# Reading the interface of a minibinder and a PIN domain

The starting design is a 64-residue minibinder with three helices, modelled against a PIN domain-containing protein from unclassified Actinomycetota. All structures and binding effects here are computed, and only experiments could confirm them.

Target sequence: MIFIDTNIFLRYFEREDELVYRKTERLFTEIVNGNVTGISTSLVIAEVIWVLKKFYSWDKEEICNNIELILKTPNIRFKERSILIEAINLYREKNINFIDAYNYFFMRANGIDEIYSFDRDFDELPDIKRLEP

Starting binder: GMTEAEIVKLAEKLAKAMMERILARGGPKYDDDDDDVAYALGEPAALYEFLVQFFKFRIRRSLQ

Co-folded model of the target and the binder:
């Protein structure tokens, strides 16, 4: 089982170097085939989203489509796959950043219904209560 | 260039071939903490949908 770092996803999505792109394409083909088992994290996914949005100016729909593809890829382990899938769906549908969407579904998955936050975006989410200190 | 219909048709052909190989080896593997998600993603229909998108991505890149 091999950890897949942020740069591997970014070079697969942003074809700045043809040789590097072809190496990443080959790797994901080997993963889909079952010859390689990958693992990655919610932090890597969040970083990929941030870089695509901030540095590459991808629109939200394109980001969400490609992240959904990663999250549905067989033979890549994500410990929080369900939270990430729900977060990407909420990120697509509402004017909320991905981290807040992830935190919301983390709360729901763990039975946490109160959050200390100055971010009023949480007021629009069902079944939780935002508190200020 | 290829039309969108031609891209989809080729992607579907490649997806079917790959799906047959994956299923012959015991199906896709999803290591997760949520059995409902793992079960849904492991169903043949969900795998096929993933593979079609995977090959559409590759085909479109090869045309650039």
């Amino acid at each position: 089982m091999i950890f897949i770092d942020t740069n591997i996803f970014l070079r697969y999505f942003e074809r700045e170097d043809e040789l590097v792109y072809r190496k990443t394409e080959r790797l994901f083909t080997e993963i889909v085939n079952g010859n390689v088992t990958g693992i990655s994290t919610s932090l890597v996914i969040a970083e990929v989203i941030w870089v695509l949005k901030k540095f590459y100016s991808w629109d939200k729909e394109e980001i969400c489509n490609n992240i959904e593809l990663i999250l549905k890829t067989p033979n890549i382990r994500f410990k929080e796959r369900s939270i990430l899938i729900e977060a990407i769906n909420l990120y697509r549908e509402k004017n909320i950043n991905f981290i807040d969407a992830y935190n919301y579904f983390f709360m729901r998955a763990n039975g946490i219904d109160e959050i200390y936050s100055f971010d009023r975006d949480f007021d629009e989410l069902p079944d939780i209560k935002r508190l200020e200190p | 260039g290829m039309t969108e219909a031609e891209i989809v048709k080729l992607a579907e052909k490649l997806a079917k071939a790959m799906m047959e190989r994956i299923l012959a080896r015991g199906g896709p593997k999803y290591d997760d903490d949520d059995d409902d998600v793992a079960y849904a993603l492991g169903e043949p229909a969900a795998l096929y949908e993933f593979l079609v998108q995977f090959f559409k991505f590759r085909i479109r890149r090869s045309l650039q």

The binder's third helix lays F50, F54 and F57 along a largely nonpolar surface, with R58 and R61 adding polar contacts. Its first helix meets target V32 and N33, the following loop runs past target P74 and N75, and its second helix rests on target K72 and S82. Each candidate carries mutations made on the incumbent, the best design so far, and is compared with it.

## The third helix and the long loop

Problem: What does I22->F + D31->N + D34->N + F50->E do? Binder I22 touches target V32, D31 grazes the target, D34 has no steady partner, and F50 nestles among target V32, L69, K72, T73 and P74.

Solution: The candidate ranks far lower and cannot be placed reliably on the target. Burying a charge at position 50 is a plausible cause, though the mutations are not separated.

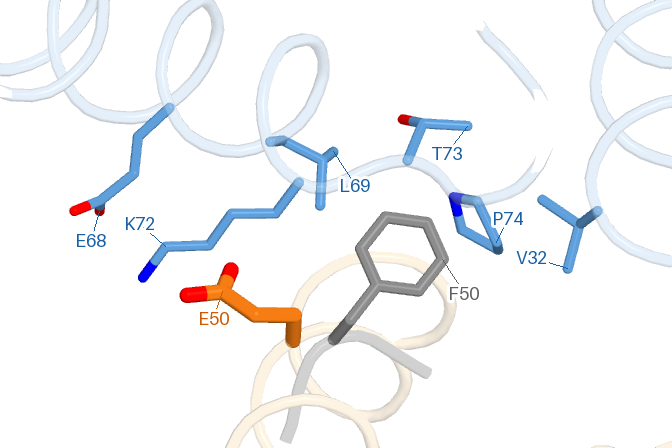
F50->E is overlaid on the earlier pose near target V32, L69 and P74, with the old side chain gray, the new one orange and target residues blue. Dashes in these pictures mark polar contacts in a single prediction; a bond that most other predictions lack is treated as absent in the text.

Problem: Binder R61 hydrogen-bonds to the target's F13 backbone, leans on its Y21 and makes a backbone hydrogen bond with its R15. How does R61->Q fare?

Solution: The ranking is about level, and the incumbent stays. Glutamine retains the R15 and Y21 contacts, suggesting that positive charge is dispensable here.

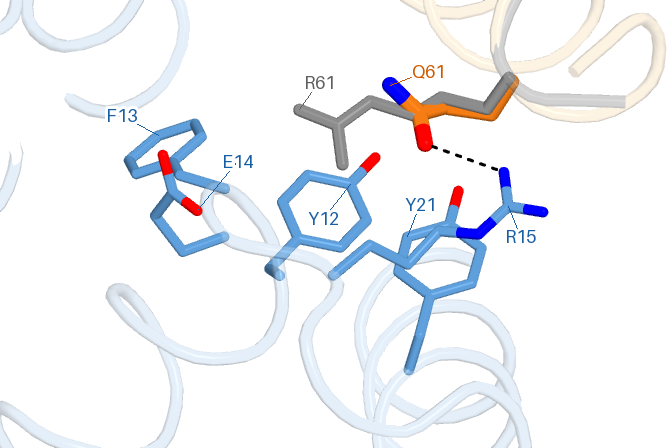
R61->Q is shown beside target F13, R15 and Y21.

Problem: What follows from P28->E + L41->A + F57->Y + R61->N? Besides the R61 contacts, binder P28 brushes target P74, L41 meets target K72, and F57 lies against target Y12 and F13.

Solution: The modelled interface deteriorates sharply, leaving no dependable pose. Shorter side chains at 41 and 61 may cost packing, but no single mutation can be blamed.

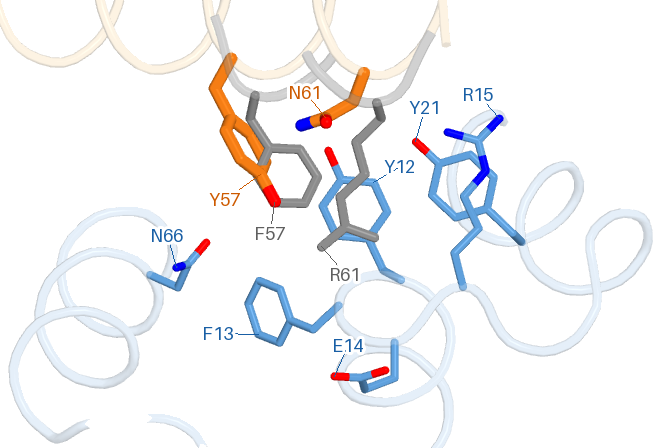
F57->Y + R61->N appear with target Y12, F13 and Y21.

Problem: Binder Y30 hydrogen-bonds to the target's K72 backbone and packs against its K72, T73, P74 and R81, while binder L41 also touches K72. What about Y30->E + L41->D?

Solution: This is a poorer predicted binder, with an uncertain placement. Despite the positive target residues nearby, acids apparently cannot replace the ring and the leucine together.

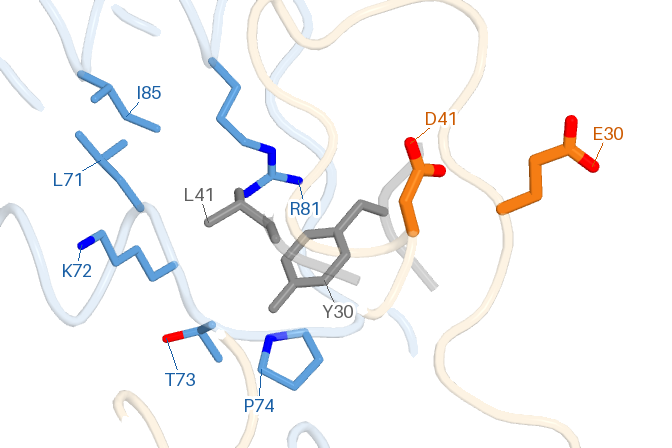
Y30->E + L41->D are overlaid on the earlier pose by target K72, P74 and R81.

Problem: How does R61->E compare, where the arginine contacts target F13, R15 and Y21?

Solution: It is strongly disfavored by the calculation, and no clear pose emerges. Since the similarly sized glutamine is tolerated, negative charge is the likely trouble, perhaps because backbone carbonyls and target E14 lie close.

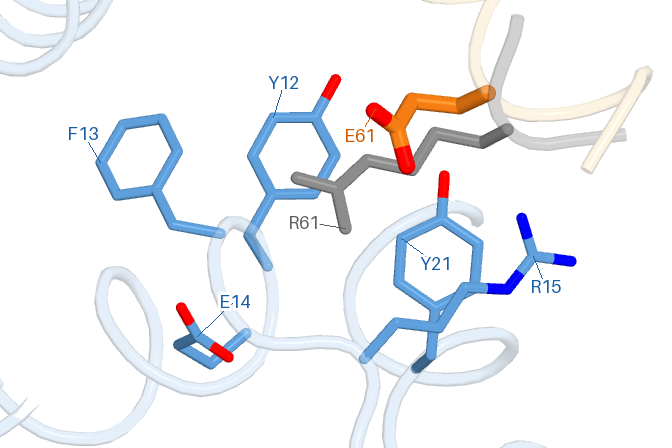
R61->E is drawn with target F13, E14, R15 and Y21.

Problem: Binder D33 only skims target K79. What does D33->A change?

Solution: The candidate ranks about the same and is not kept. Alanine has no steady target contact, and the aspartate seems to contribute little in this version of the loop.

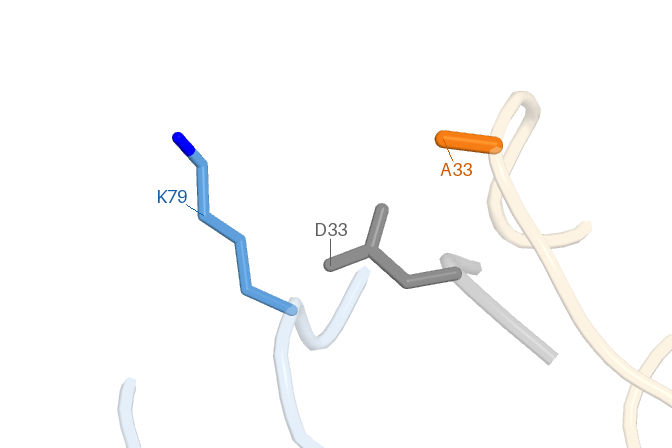
D33->A is shown near target K79.

Problem: Binder R25 hydrogen-bonds to the backbone of target N33, and binder F54 covers target F28 and V32. Where does R25->K + F54->L land?

Solution: It ranks lower, without a trustworthy pose. Leucine may fill the nonpolar patch less fully than phenylalanine, although this pair does not isolate that effect.

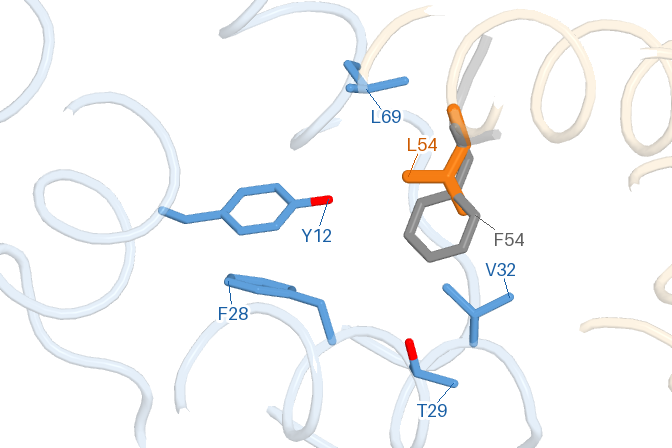
F54->L appears beside target F28, T29 and V32.

Problem: What comes of Q53->L, at a binder position that lightly touches target L69?

Solution: The candidate is inferior by the score. Leucine still only grazes L69, so the contacts do not explain the loss.

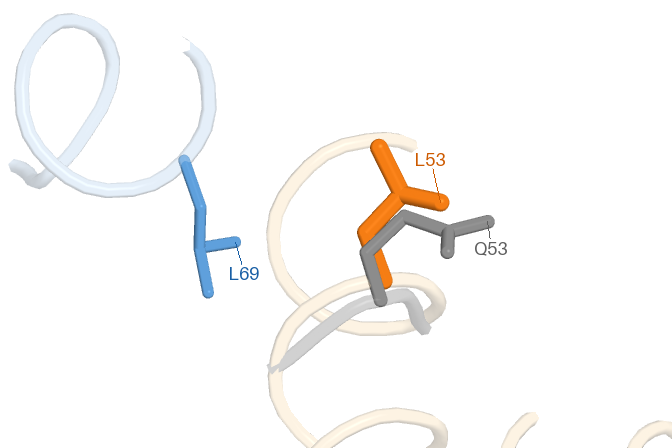
Q53->L is drawn next to target L69.

Problem: Binder F50 sits among target V32, L69, K72, T73 and P74. What happens with F50->G?

Solution: Predicted binding falls steeply, and the pose becomes uncertain. Glycine removes the whole side chain and tends to loosen helices, and either effect could matter.

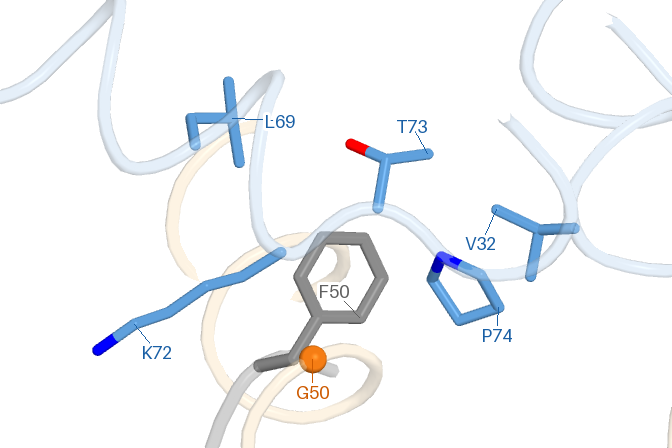
F50->G is shown amid target V32, L69, K72, T73 and P74.

Problem: What does Y30->R do, where the tyrosine lies across target K72, T73, P74 and R81?

Solution: It ranks far below the incumbent, with no reliable placement. The probable costs are lost aromatic packing and a new positive charge near the target's K72 and R81.

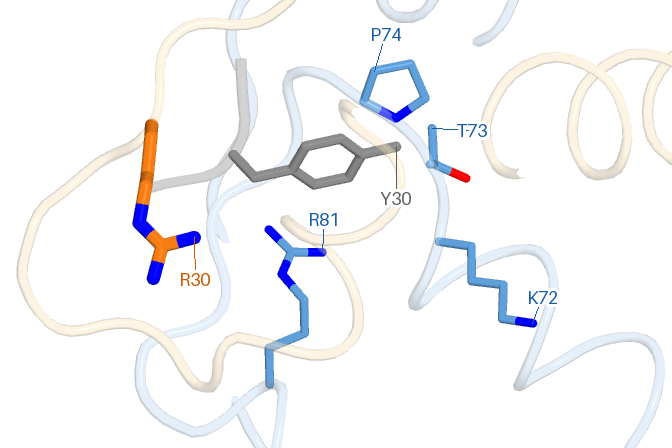
Y30->R is overlaid on the earlier pose beside target K72, T73, P74 and R81.

Problem: How does F50->A fare, given the ring's contacts from target V32 and L69 across to P74?

Solution: The result is a much poorer predicted binder, again lacking a clear pose. Alanine suits helices, so the loss shared with glycine and glutamate points to the missing nonpolar bulk.

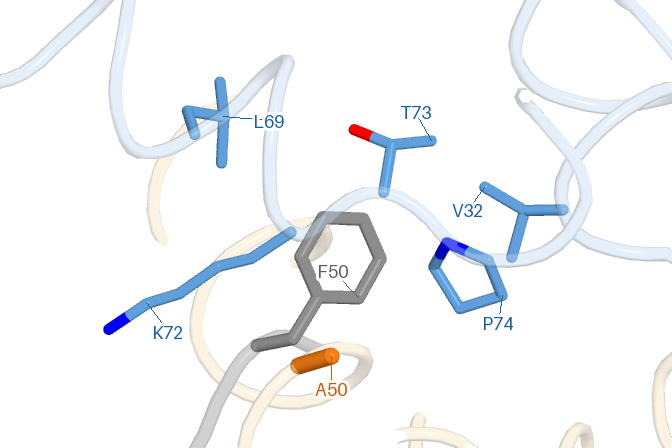
F50->A appears with target V32, L69 and P74.

## The polar rim and the loop's acidic stretch

Problem: Binder R61 contacts target F13, R15 and Y21, while binder S62 just reaches R15. What does R61->Q + S62->R bring?

Solution: The modelled interface improves, and this candidate becomes the incumbent. Q61 hydrogen-bonds to the target's Y12 backbone and stays against its Y21. R62 forms a salt bridge with target E25 and packs against target R22 despite their like charges. Binder Q64 gains a backbone hydrogen bond with target R15. Because R61->Q alone is neutral, the gain probably depends on R62, alone or together with Q61.

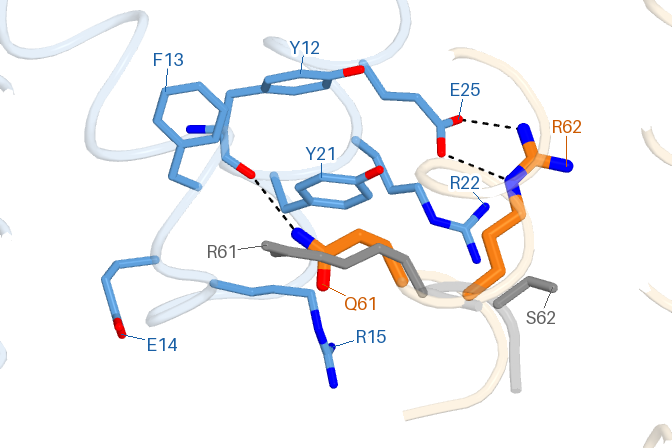
R61->Q + S62->R are shown with target Y12, Y21, R22 and E25.

Problem: In this incumbent, binder D31 hydrogen-bonds to the target's F78 backbone and forms a salt bridge with its R81. What is the effect of D31->P?

Solution: It ranks higher and is carried forward. Proline lies against target N75, I76 and R77. Binder D32 and D33 gain salt bridges with target R81 and R77 respectively, and binder D35 hydrogen-bonds to the target's S82 backbone. Proline restricts the backbone, which may set the loop so that its remaining acids face the arginines.

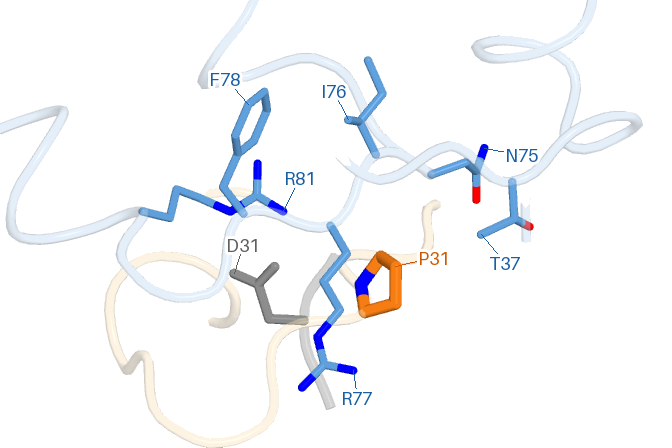
D31->P is drawn by target N75, I76, R77, F78 and R81.

Problem: Binder R58 now rests on target E25 and hydrogen-bonds to target T29. How does R58->Q compare?

Solution: The calculation favors it, making it the incumbent. Glutamine keeps those contacts and adds a hydrogen bond to target Y12. Binder F54 gains packing with target T29, while binder Y30 loses packing with target K72. An amide can both donate and accept hydrogen bonds, which likely suits the tyrosine and threonine hydroxyls here.

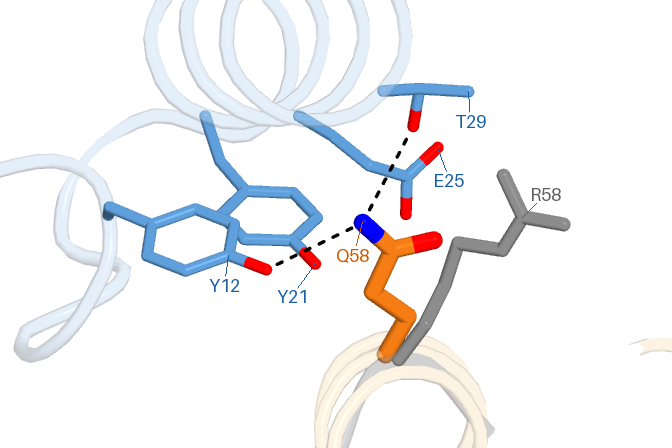
R58->Q appears among target Y12, Y21, E25 and T29.

## The helix flanks and the aromatic contacts

Problem: Binder Y39, in the second helix, has no lasting contact with the target. What does Y39->E do?

Solution: The ranking hardly moves, so tyrosine stays. Glutamate finds no partner either, consistent with a position outside the interface.

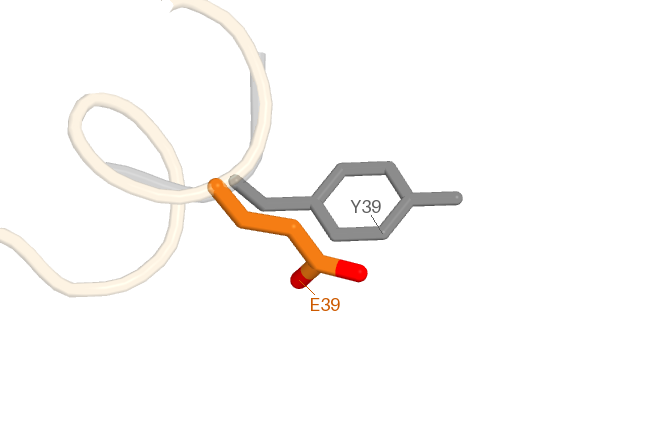
Y39->E is shown with no target residue near enough to draw.

Problem: What about Q53->K, where the glutamine grazes target L69?

Solution: It roughly ties with the incumbent and is not adopted. Lysine only brushes target E68 and L69. Given the earlier leucine result, this edge position may prefer a polar side chain.

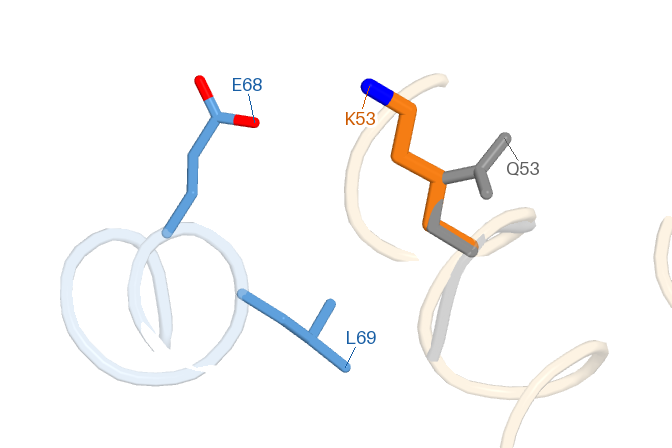
Q53->K is drawn beside target E68 and L69.

Problem: How does L23->M + R25->K + D32->G + E43->Q fare? Binder R25 hydrogen-bonds to target N35 and the N33 backbone, binder D32 now rests on target R77, and binder L23 and E43 lack steady target contacts.

Solution: The candidate is superior by the score, and all four mutations are kept. K25 holds only the N33 bond, G32 skims target R77 and F78, and M23 and Q43 remain without partners. Binder M18 regains packing with target V32, while binder Y30 loses its hydrogen bond to target K72. These contacts offer no clear explanation, and no single mutation can take the credit. Lysine's acceptance here does hint that F54->L drove the earlier paired loss.

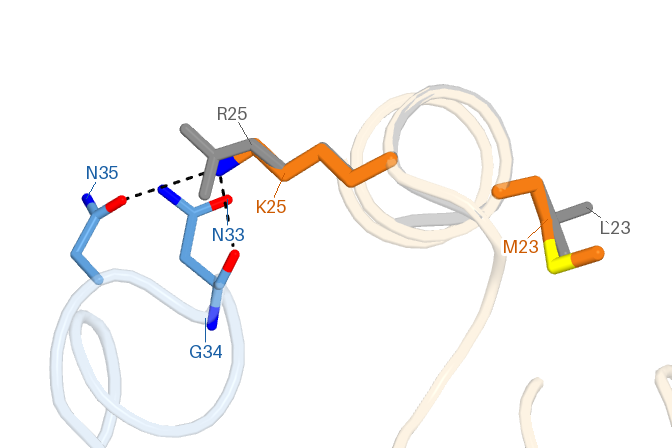
R25->K + L23->M are shown with target N33, G34 and N35.

Problem: Binder Y30 lies against target T73, P74 and R81, and binder D33 now packs and forms a salt bridge with R81. What follows from Y30->R + D33->E?

Solution: The modelled interface deteriorates greatly. Neither new residue keeps a steady contact, binder M18 leaves target V32, and binder K29 loses its backbone pairing with target N75. New packing of binder V37 on target R81 and binder F57 on target L69 does not compensate. Y30->R is the likelier cause, given its effect alone.

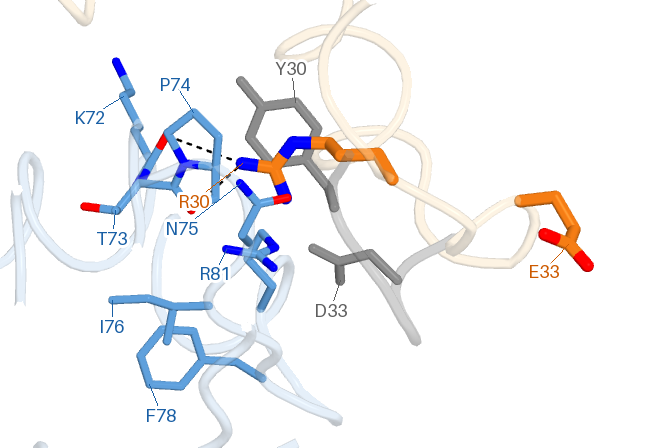
Y30->R + D33->E appear near target T73, P74, N75 and R81.

Problem: What does R21->L + D33->I + F54->Y + F57->Q do? Binder R21 grazes target N33, and D33 pairs with target R81. Binder F54 covers target F28, T29 and V32, while F57 meets target Y12, F13 and N66.

Solution: It ranks far lower and has no dependable pose. Adding polarity at both ring positions while removing a salt-bridging acid could explain this, though their shares are unknown.

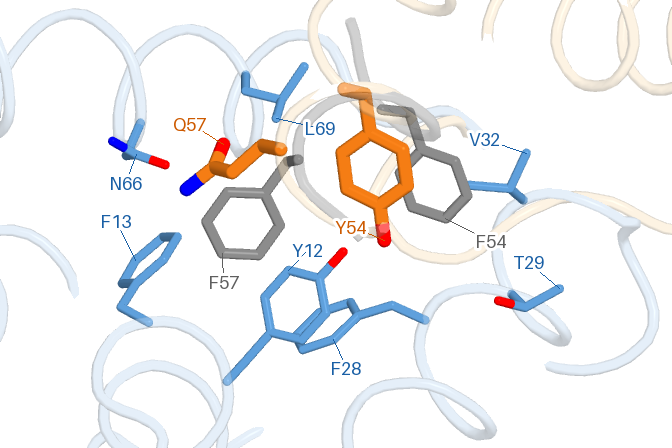
F54->Y + F57->Q are overlaid on the earlier pose by target Y12, F13, F28 and V32.

## The whole interface

The best design combines L23->M + R25->K + D31->P + D32->G + E43->Q + R58->Q + R61->Q + S62->R. It ranks far above the start, and its interface is predicted with confidence.

Final binder: GMTEAEIVKLAEKLAKAMMERIMAKGGPKYPGDDDDVAYALGQPAALYEFLVQFFKFQIRQRLQ

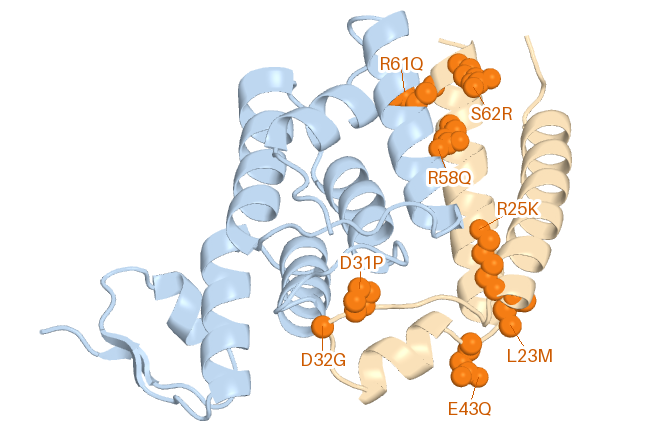
The final complex shows the target in pale blue and the binder in pale orange, with side chains that differ from the start as orange spheres.

The predictions favor a binder built around aromatic packing. The clearest cases are binder F50, among target V32, L69 and K72 through P74, and binder Y30, across target T73, P74 and R81. Binder F54 and F57 extend that surface, though they are changed only alongside other positions. Nonpolar M18, I22, V37 and L41 flank it on the binder.

In the loop, the calculation favors proline at binder 31, in an arrangement where K29 pairs backbones with target N75 and an acid at 33 reaches target R81. Toward the end of the third helix, it favors glutamine at 58 for target Y12 and T29, and glutamine at 61 combined with arginine at 62, which reaches target E25. Either lysine or arginine at binder 25 can bond to the target's N33 backbone.

The predictions argue against a small residue at binder 50 and probably a charged one too, arginine at 30, glutamate at 61 and leucine at 53. They favor keeping the aromatic contacts intact while adjusting the loop's shape and the hydrogen bonds around the rim.